Editing a minibinder against an AMP-binding enzyme domain

The binder covers a largely hydrophobic helix near the start of the target chain, the neighbouring strands and loops, and a positively charged patch near the chain's end. The target is an AMP-binding enzyme C-terminal domain-containing protein from Ecdysozoa, and the binder has 67 residues, folded as two helices joined by a loop. All structures and binding effects here are predicted, not measured.

Target sequence: MNICMQAVASLYRRLSVAPSELEEVLGKHPQIVDVAVIGIPDDRAGELPRAYVVRKDTDITAENINNYLQDKVSEYKKLKGGIEFVDSIPKSAAGKILRKDLQLLYKTKCSK

Starting binder: PSDADKERFVNRILDIAEPIIQRIIYRLREALEDEDDDAAERIIRRVIDRILEALERILNRLMDNFP

Co-folded model of the target and the binder:
């Protein structure tokens, strides 16, 4: 009936998951010590979320993390930009995540 | 024009618009990197709401002229 309204509502749902929401959800996982999420550019999708995870134990895998997220966030904002395990999350002296350093890390490893 | 034709037209427009809107969101996050995370997200939500309101108005206008 309201084709335009329904289509726009569907798009809103696809746009609605923020990096900070993903960090909050992932930070509750007992095997994740620390986490940061950044948006990476994608020609097809515009932006994809990518997670940098410090794990408690090397047994946790990207599959385990994606399964943990499956019923907690919308399908459209899952970690389609990937998951990278790191030894630490770069932070300022005040404790703020240095997202520019993570963007540089992504560009150095995944660019070209 | 049938409802199926209208739906295909709307979906085609949204397939074009979605990556553009995602890029806008990405640019906003870069511009707001120094802001508090909650404040930045509220700004981004407000921008998304306004973009989608404008998109709905445009789609309704296009549907009025649908051949």
């Amino acid at each position: 009936m309201n084709i335009c309204m329904q289509a726009v509502a569907s798009l809103y749902r696809r746009l609605s998951v923020a990096p900070s929401e993903l960090e909050e959800v992932l930070g509750k996982h007992p095997q994740i010590v620390d986490v940061a999420v950044i948006g990476i550019p994608d020609d097809r999708a515009g932006e994809l979320p990518r997670a940098y995870v410090v794990r408690k134990d090397t047994d946790i895998t990207a599959e385990n993390i994606n399964n943990y997220l499956q019923d907690k966030v919308s399908e459209y904002k899952k970690l389609k930009g990937g998951i990278e395990f790191v030894d630490s999350i770069p932070k300022s002296a005040a404790g703020k995540i240095l997202r520019k350093d993570l963007q540089l890390l992504y560009k150095t490893k995944c660019s070209k | 024009p049938s409802d199926a034709d209208k739906e295909r037209f709307v979906n085609r427009i949204l397939d074009i618009a979605e990556p553009i809107i995602q890029r806008i969101i990405y640019r906003l996050r870069e511009a707001l990197e120094d802001e508090d995370d909650d404040a930045a997200e509220r700004i981004i939500r407000r921008v998304i709401d306004r973009i989608l309101e404008a998109l709905e108005r445009i789609l309704n206008r296009l549907m009025d002229n649908f051949p």

Each variant is built on, and compared with, the best binder so far, called the working design.

The first variant edits helix 1: I to V at position 25, Y to A at 26 and R to L at 29. I25 touches target L15, Y26 covers target G39, I40, P41 and E47, and R29 meets target P19 and forms a salt bridge with E47. The computed outcome is strongly negative for binding, and the edits are dropped. No reliable complex emerges, plausibly because a ring and a charge pair vanish together.

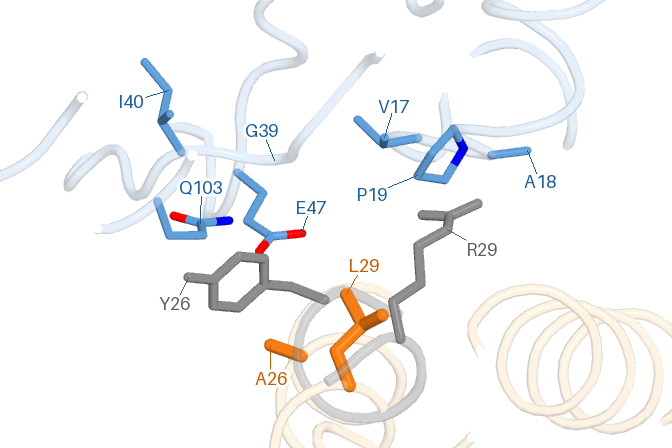
Y to A at 26 and R to L at 29 near target P19, I40 and E47, with old side chains gray, new ones orange and target residues blue. Only one of the repeated predictions is pictured each time, with dashes for its possible hydrogen bonds; some don't hold up in repeat predictions, and the text doesn't count them.

Next come R to Q at position 12, E to S at 33 and E to A at 56. R12 has no lasting contact, E33 in the loop touches target K96, R99 and K100, and E56 in helix 2 touches target M5 and V8. In the model this looks like a wash, so the working design stays. S33 keeps a backbone hydrogen bond to target K96 and contact with K100, and A56 still meets V8, suggesting neither glutamate is essential.

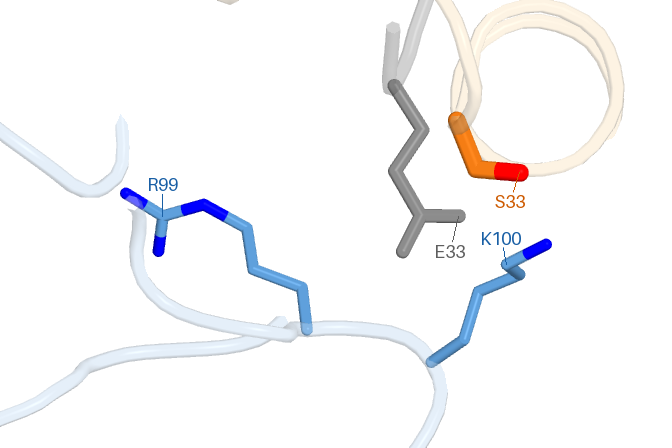
E to S at 33, beside target R99 and K100.

Another variant pairs Y to E at position 26 with E to A at 33, where the binder meets the target's I40 strand and K100 patch, respectively. Once these are introduced, the predicted interaction weakens sharply, and they are discarded. The binder has no dependable placement. A likely cause is swapping a ring for a negative charge beside target E47.

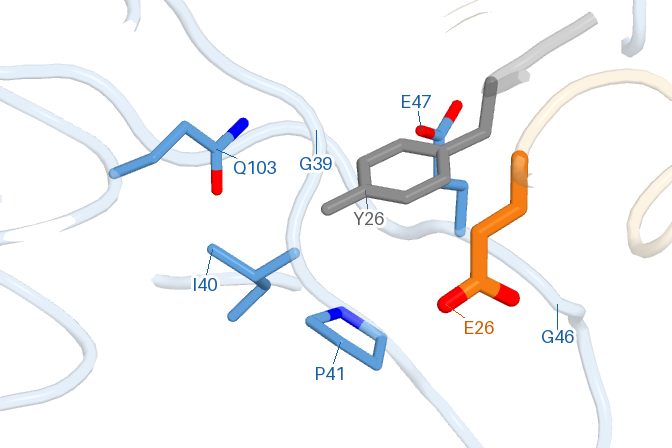
Y to E at 26, near target I40, P41 and E47.

Four conservative edits follow: E to D at position 18, R to K at 23, D to N at 37 and E to D at 56. E18 and D37 form salt bridges with target R14 and R99, R23 grazes the target's D42 loop, and E56 meets target M5 and V8. The set greatly weakens predicted affinity and is rejected. No bound arrangement is convincing, perhaps because shortening one acid and neutralizing another compromises both bridges.

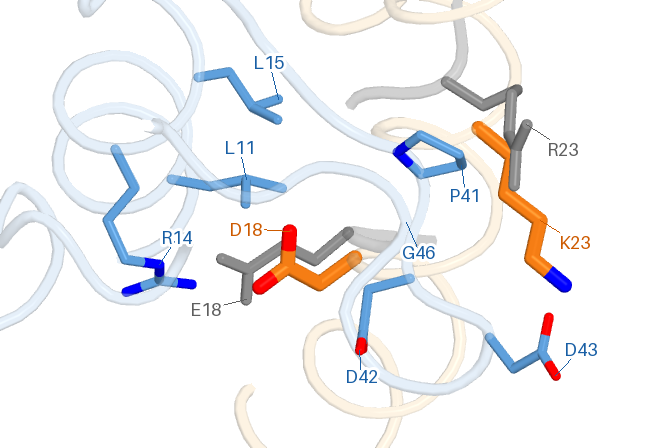
E to D at 18 and R to K at 23, near target R14, D42 and D43.

The next variant has Q to D at position 22, E to V at 41 and R to T at 45. Q22 touches target L15, A45 and G46, E41 touches target A18, and R45 hydrogen-bonds to the backbone of target S16. Against the working design, computed binding is poorer, so none is kept. The pose is uncertain, though D22 may be repelled by target E47.

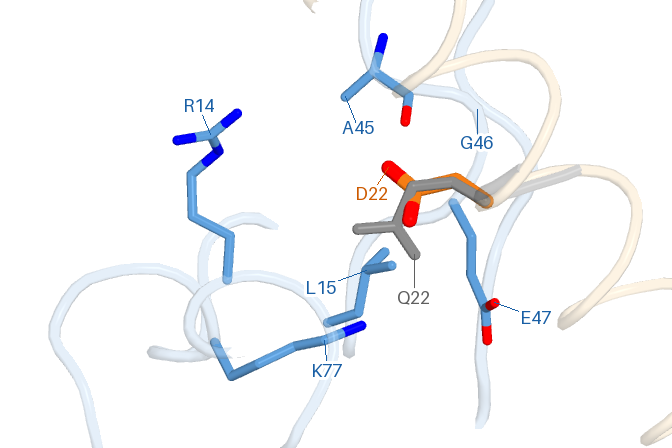
Q to D at 22, overlaid on the earlier pose near target L15, G46 and E47.

I to F at position 48 changes a helix 2 residue resting against target Y12 and L15. This looks like a step backward in the prediction and is dropped. The model cannot place the binder confidently, and the ring is probably too bulky here.

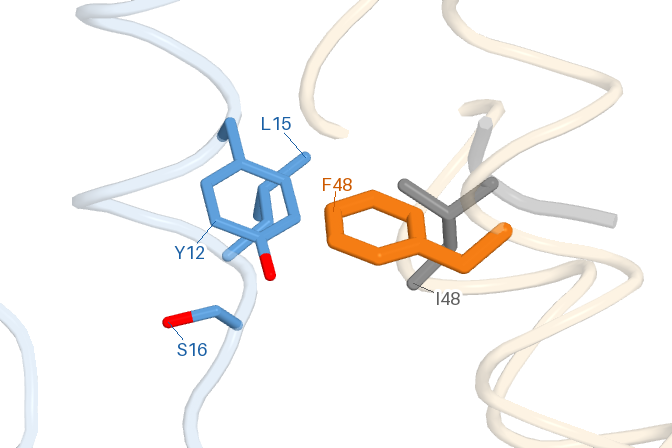
I to F at 48, beside target Y12, L15 and S16.

I to L at position 21 changes a helix 1 residue that also touches target L15. With it, the modelled interaction strengthens greatly, giving a new working design. L21 still meets target L15, while binder E7 gains target I3, binder R29 gains target A18, and some other contacts lapse. Different branching may let the helix settle better, though the contacts hardly explain so large a gain.

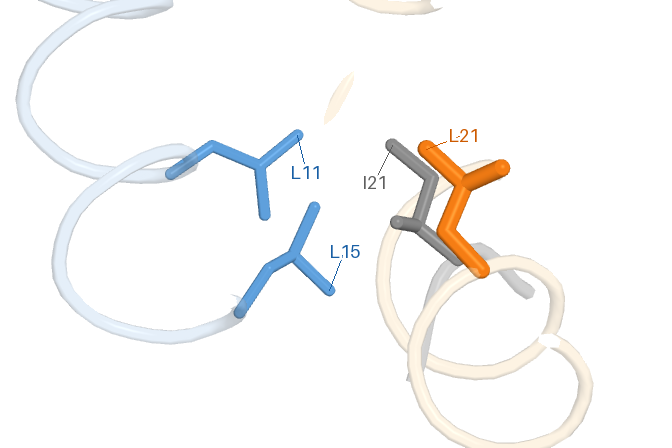
I to L at 21, beside target L11 and L15.

Q to R at position 22 comes with E to Q at 30. Q22 touches target L15 and hydrogen-bonds to the backbone of R14, while E30 hydrogen-bonds to target Q103. The pair improves predicted affinity and is carried forward. R22 keeps its predecessor's contacts and reaches target G46 and E47, and Q30 rests against Q103. Arginine's reach may outweigh the like charge of target R14, but neither edit is tested alone.

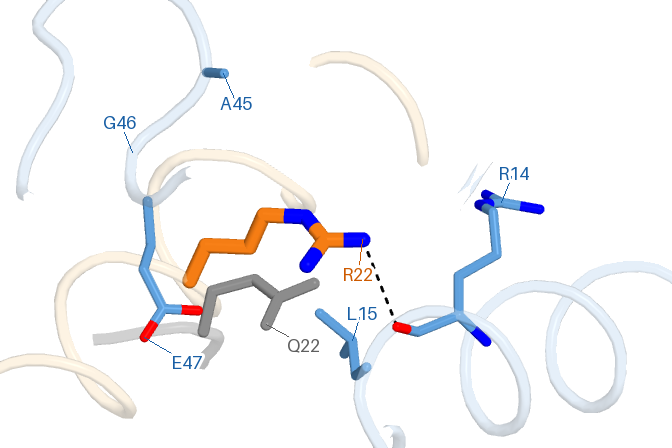
Q to R at 22, among target R14, L15, G46 and E47.

R to L at position 29 now appears alone, replacing the partner of target P19 and E47. The computed effect on binding is strongly negative, so R29 stays. No trustworthy pose remains, probably because leucine cannot supply the salt bridge.

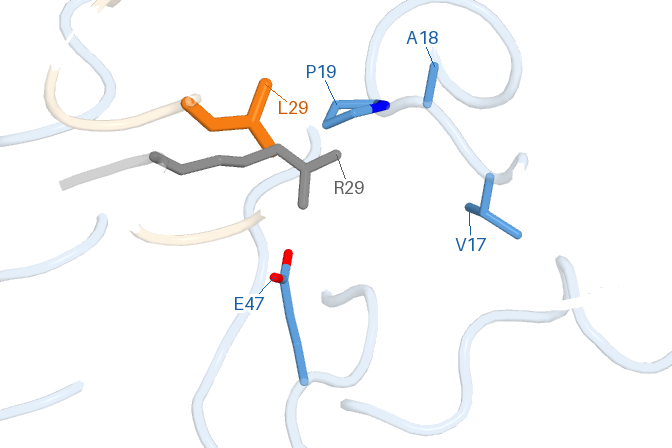
R to L at 29, near target P19 and E47.

N to Y at position 11 enlarges a residue that only brushes target A7. Predicted binding looks about the same, and the edit is left out. Y11 does settle against A7, but binder E35 loses a backbone hydrogen bond to target K96, so the effects may cancel.

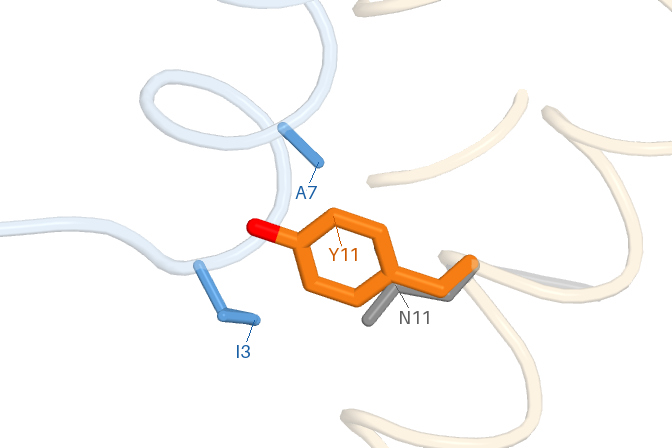
N to Y at 11, near target I3 and A7.

Next are V to T at position 10, A to V at 17 and L to I at 21. V10 touches target I3 and C4, A17 has no regular partner, and L21 touches target L15. With these in place, the predicted interaction weakens, and the working design stands. I21 retains L15, but T10 only skims the target, binder L14 loses target V8, and binder R22 loses its hydrogen bond. Helix 1 may sit more loosely.

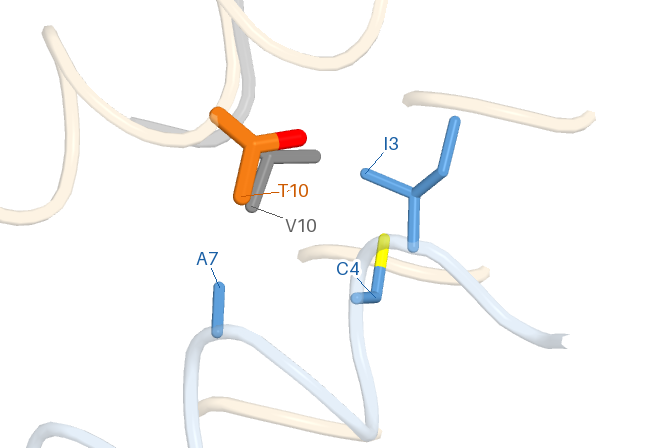
V to T at 10, near target I3, C4 and A7.

Another variant combines K to M at position 6, E to M at 18, R to T at 23 and E to D at 33. K6 grazes target I3, E18 pairs with target R14, R23 hydrogen-bonds to the backbone of target D42 and G46, and E33 meets target K96 and K100. Expected affinity falls steeply, and the set is discarded. The complex is poorly defined, possibly through loss of the polar links at 18 and 23.

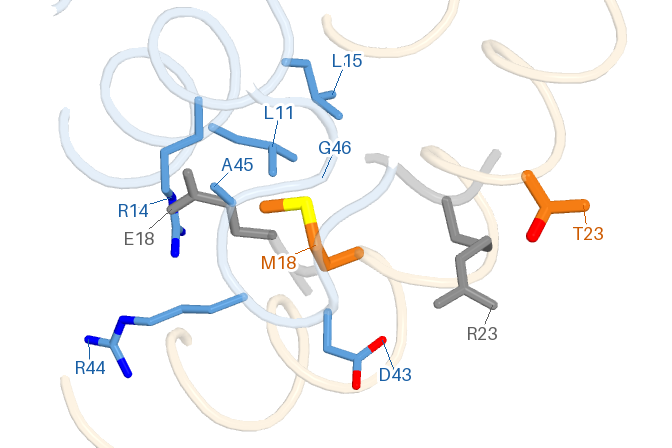
E to M at 18 and R to T at 23, near target R14, D43 and G46.

V to T at position 10 returns with E to L at 56. V10 touches target I3 and C4, and E56 touches target M5 and V8. The computed outcome is negative for binding, so neither is adopted here. L56 adds target C4, but T10 loses I3, and binder Q30 and R45 lose target Q103 and S16. These losses may outweigh the added packing.

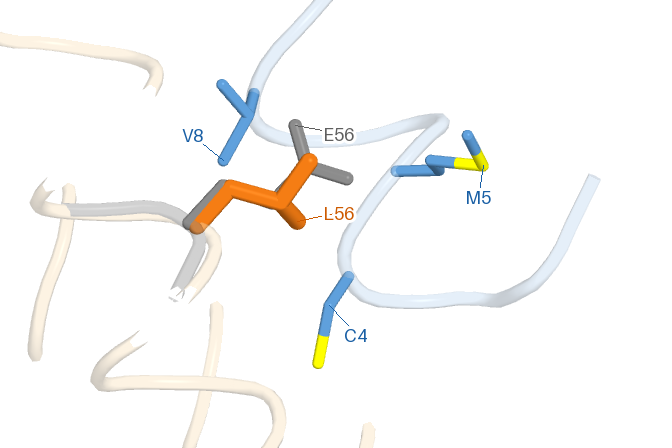
E to L at 56, beside target C4, M5 and V8.

The following edits are E to R at positions 7 and 18, Y to Q at 26 and I to V at 48. In order, the old residues touch target I3, L11 and R14, the I40 strand, and Y12 and L15. The prediction looks like a long step backward, and all are dropped. No credible pose forms. Repulsion between binder R18 and target R14 could contribute, as could the missing ring.

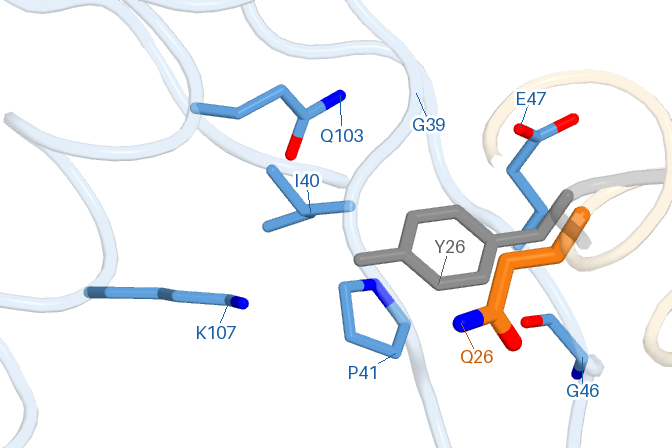
Y to Q at 26, near target I40, P41 and E47.

L to I at position 21 and E to L at 56 now accompany D to G at 38. L21 touches target L15, E56 touches target M5 and V8, and D38 has no stable contact. Once they are introduced, the modelled interaction strengthens, and this becomes the working design. I21 keeps target L15, L56 adds target C4, and binder E41 gains a hydrogen bond to target S20. G38 has no steady partner but might adjust the start of helix 2. The other two edits also occur in poorer variants, so context seems to matter.

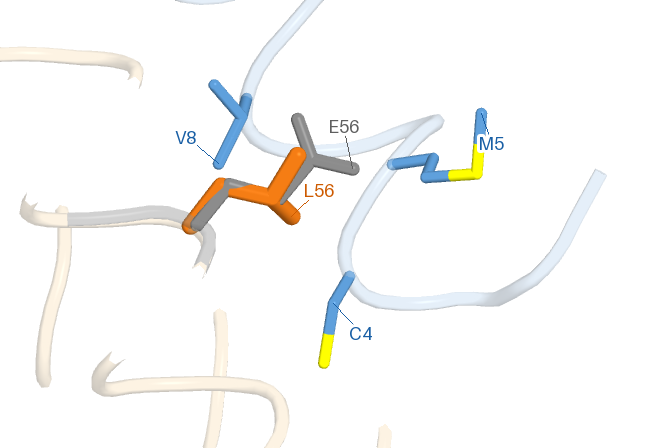
E to L at 56, with target C4, M5 and V8.

Then come F to I at position 9, V to T at 10, E to A at 33 and A to P at 54. V10 touches target C4, E33 hydrogen-bonds to the backbone of target K100, and F9 and A54 lack lasting contacts. Together they improve predicted affinity and are kept. T10 and A33 still touch target C4 and K100, while I9 and P54 stay off the interface. The contacts do not explain the gain, and proline usually strains a helix.

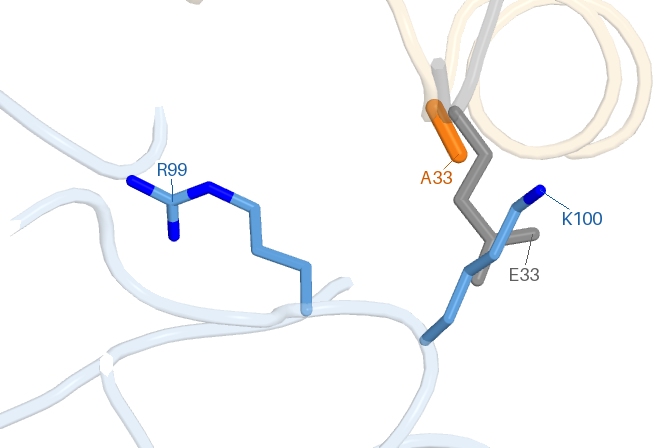
E to A at 33, beside target R99 and K100.

The next variant carries E to A at position 7, L to F at 14 and D to G at 37. E7 touches target I3, L14 touches target A7 and V8, and D37 bridges to target K96 and R99. Computed binding is far poorer than the working design's, and nothing is retained. The placement is unreliable, with crowding at 14 and lost salt bridges both plausible causes.

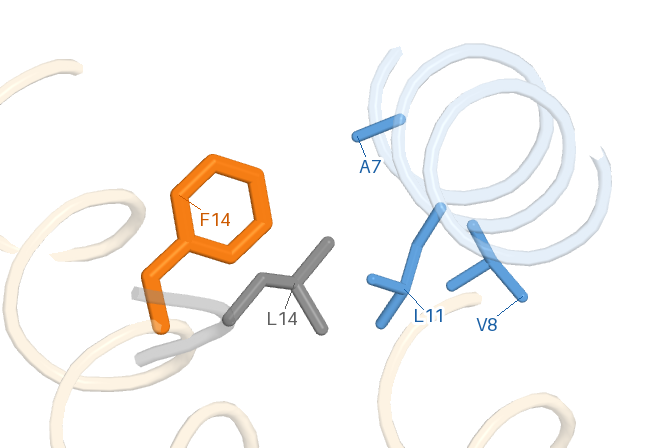
L to F at 14, overlaid on the earlier pose near target A7, V8 and L11.

Another set is E to Q at position 18, Y to D at 26, A to W at 33 and L to F at 52. E18 pairs with target R14, Y26 covers the target's I40 strand, A33 meets target K100, and L52 touches target V8, Y12 and L15. In the model this looks like a major setback, and it is rejected. No clear complex results, perhaps reflecting a lost salt bridge, an acid near target E47, or added bulk.

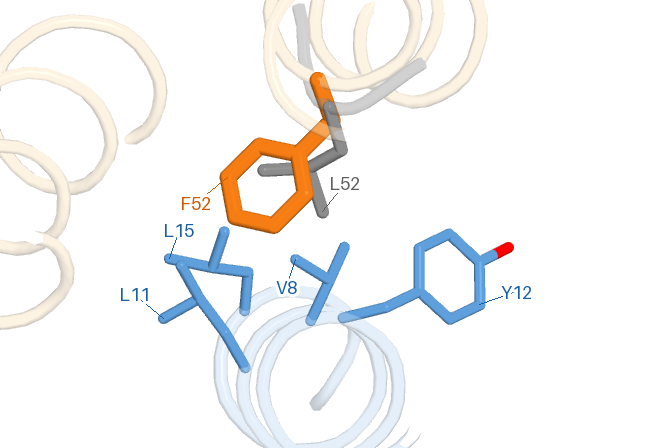
L to F at 52, overlaid on the earlier pose near target V8, Y12 and L15.

I to V at position 48 trims the side chain against target Y12 and L15. It weakens predicted affinity, so I48 stays. V48 touches the same residues but, one carbon smaller, probably fills the space less well.

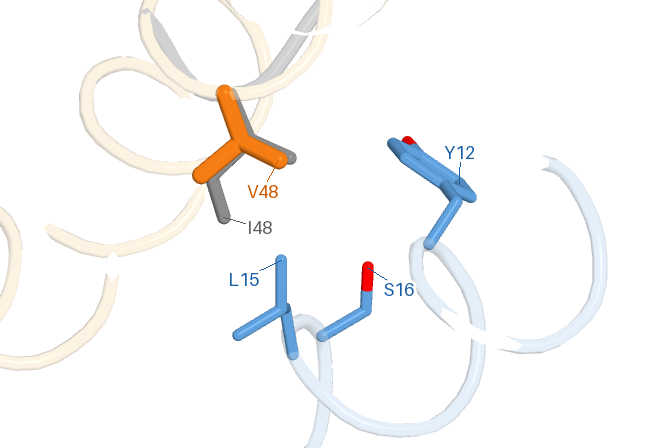
I to V at 48, beside target Y12, L15 and S16.

The best design overall is predicted to bind far better than the start, with a confidently modelled interface. It carries I9, T10, R22, Q30, A33, G38, P54 and L56, with position 21 back at isoleucine.

Final binder: PSDADKERITNRILDIAEPIIRRIIYRLRQALADEDDGAAERIIRRVIDRILEPLLRILNRLMDNFP

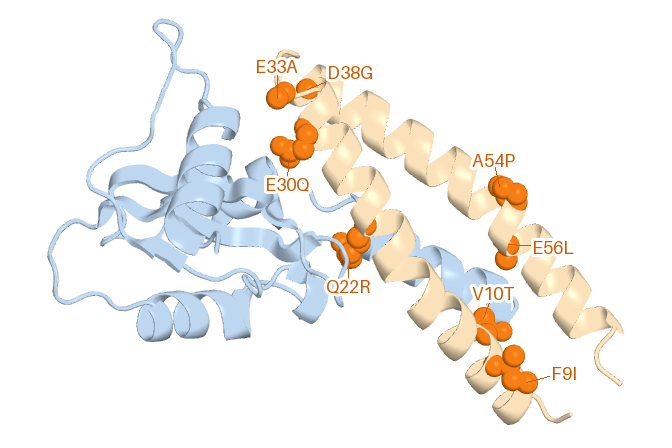
The final complex, with the target pale blue, the binder pale orange and side chains that differ from the start as orange spheres.

The predictions favor aliphatic side chains at binder positions 14, 21, 25, 48 and 52, facing target A7, V8, Y12 and L15. Shape matters: isoleucine beats both valine and phenylalanine at 48, and leucine wins at 21 when tested alone, although the best combination has isoleucine.

Around this core, they favor arginine at 29 to pair with target E47. Combined edits, which are weaker evidence, also support tyrosine at 26 over the target's strands, arginine at 22, glutamate at 18 for target R14, and aspartate at 37 for target K96 and R99. Binder positions 33 and 56 accept more variety. The predictions favor avoiding acids at 22 or 26, large rings within the aliphatic core, and edits that break the salt bridges at 18, 29 and 37.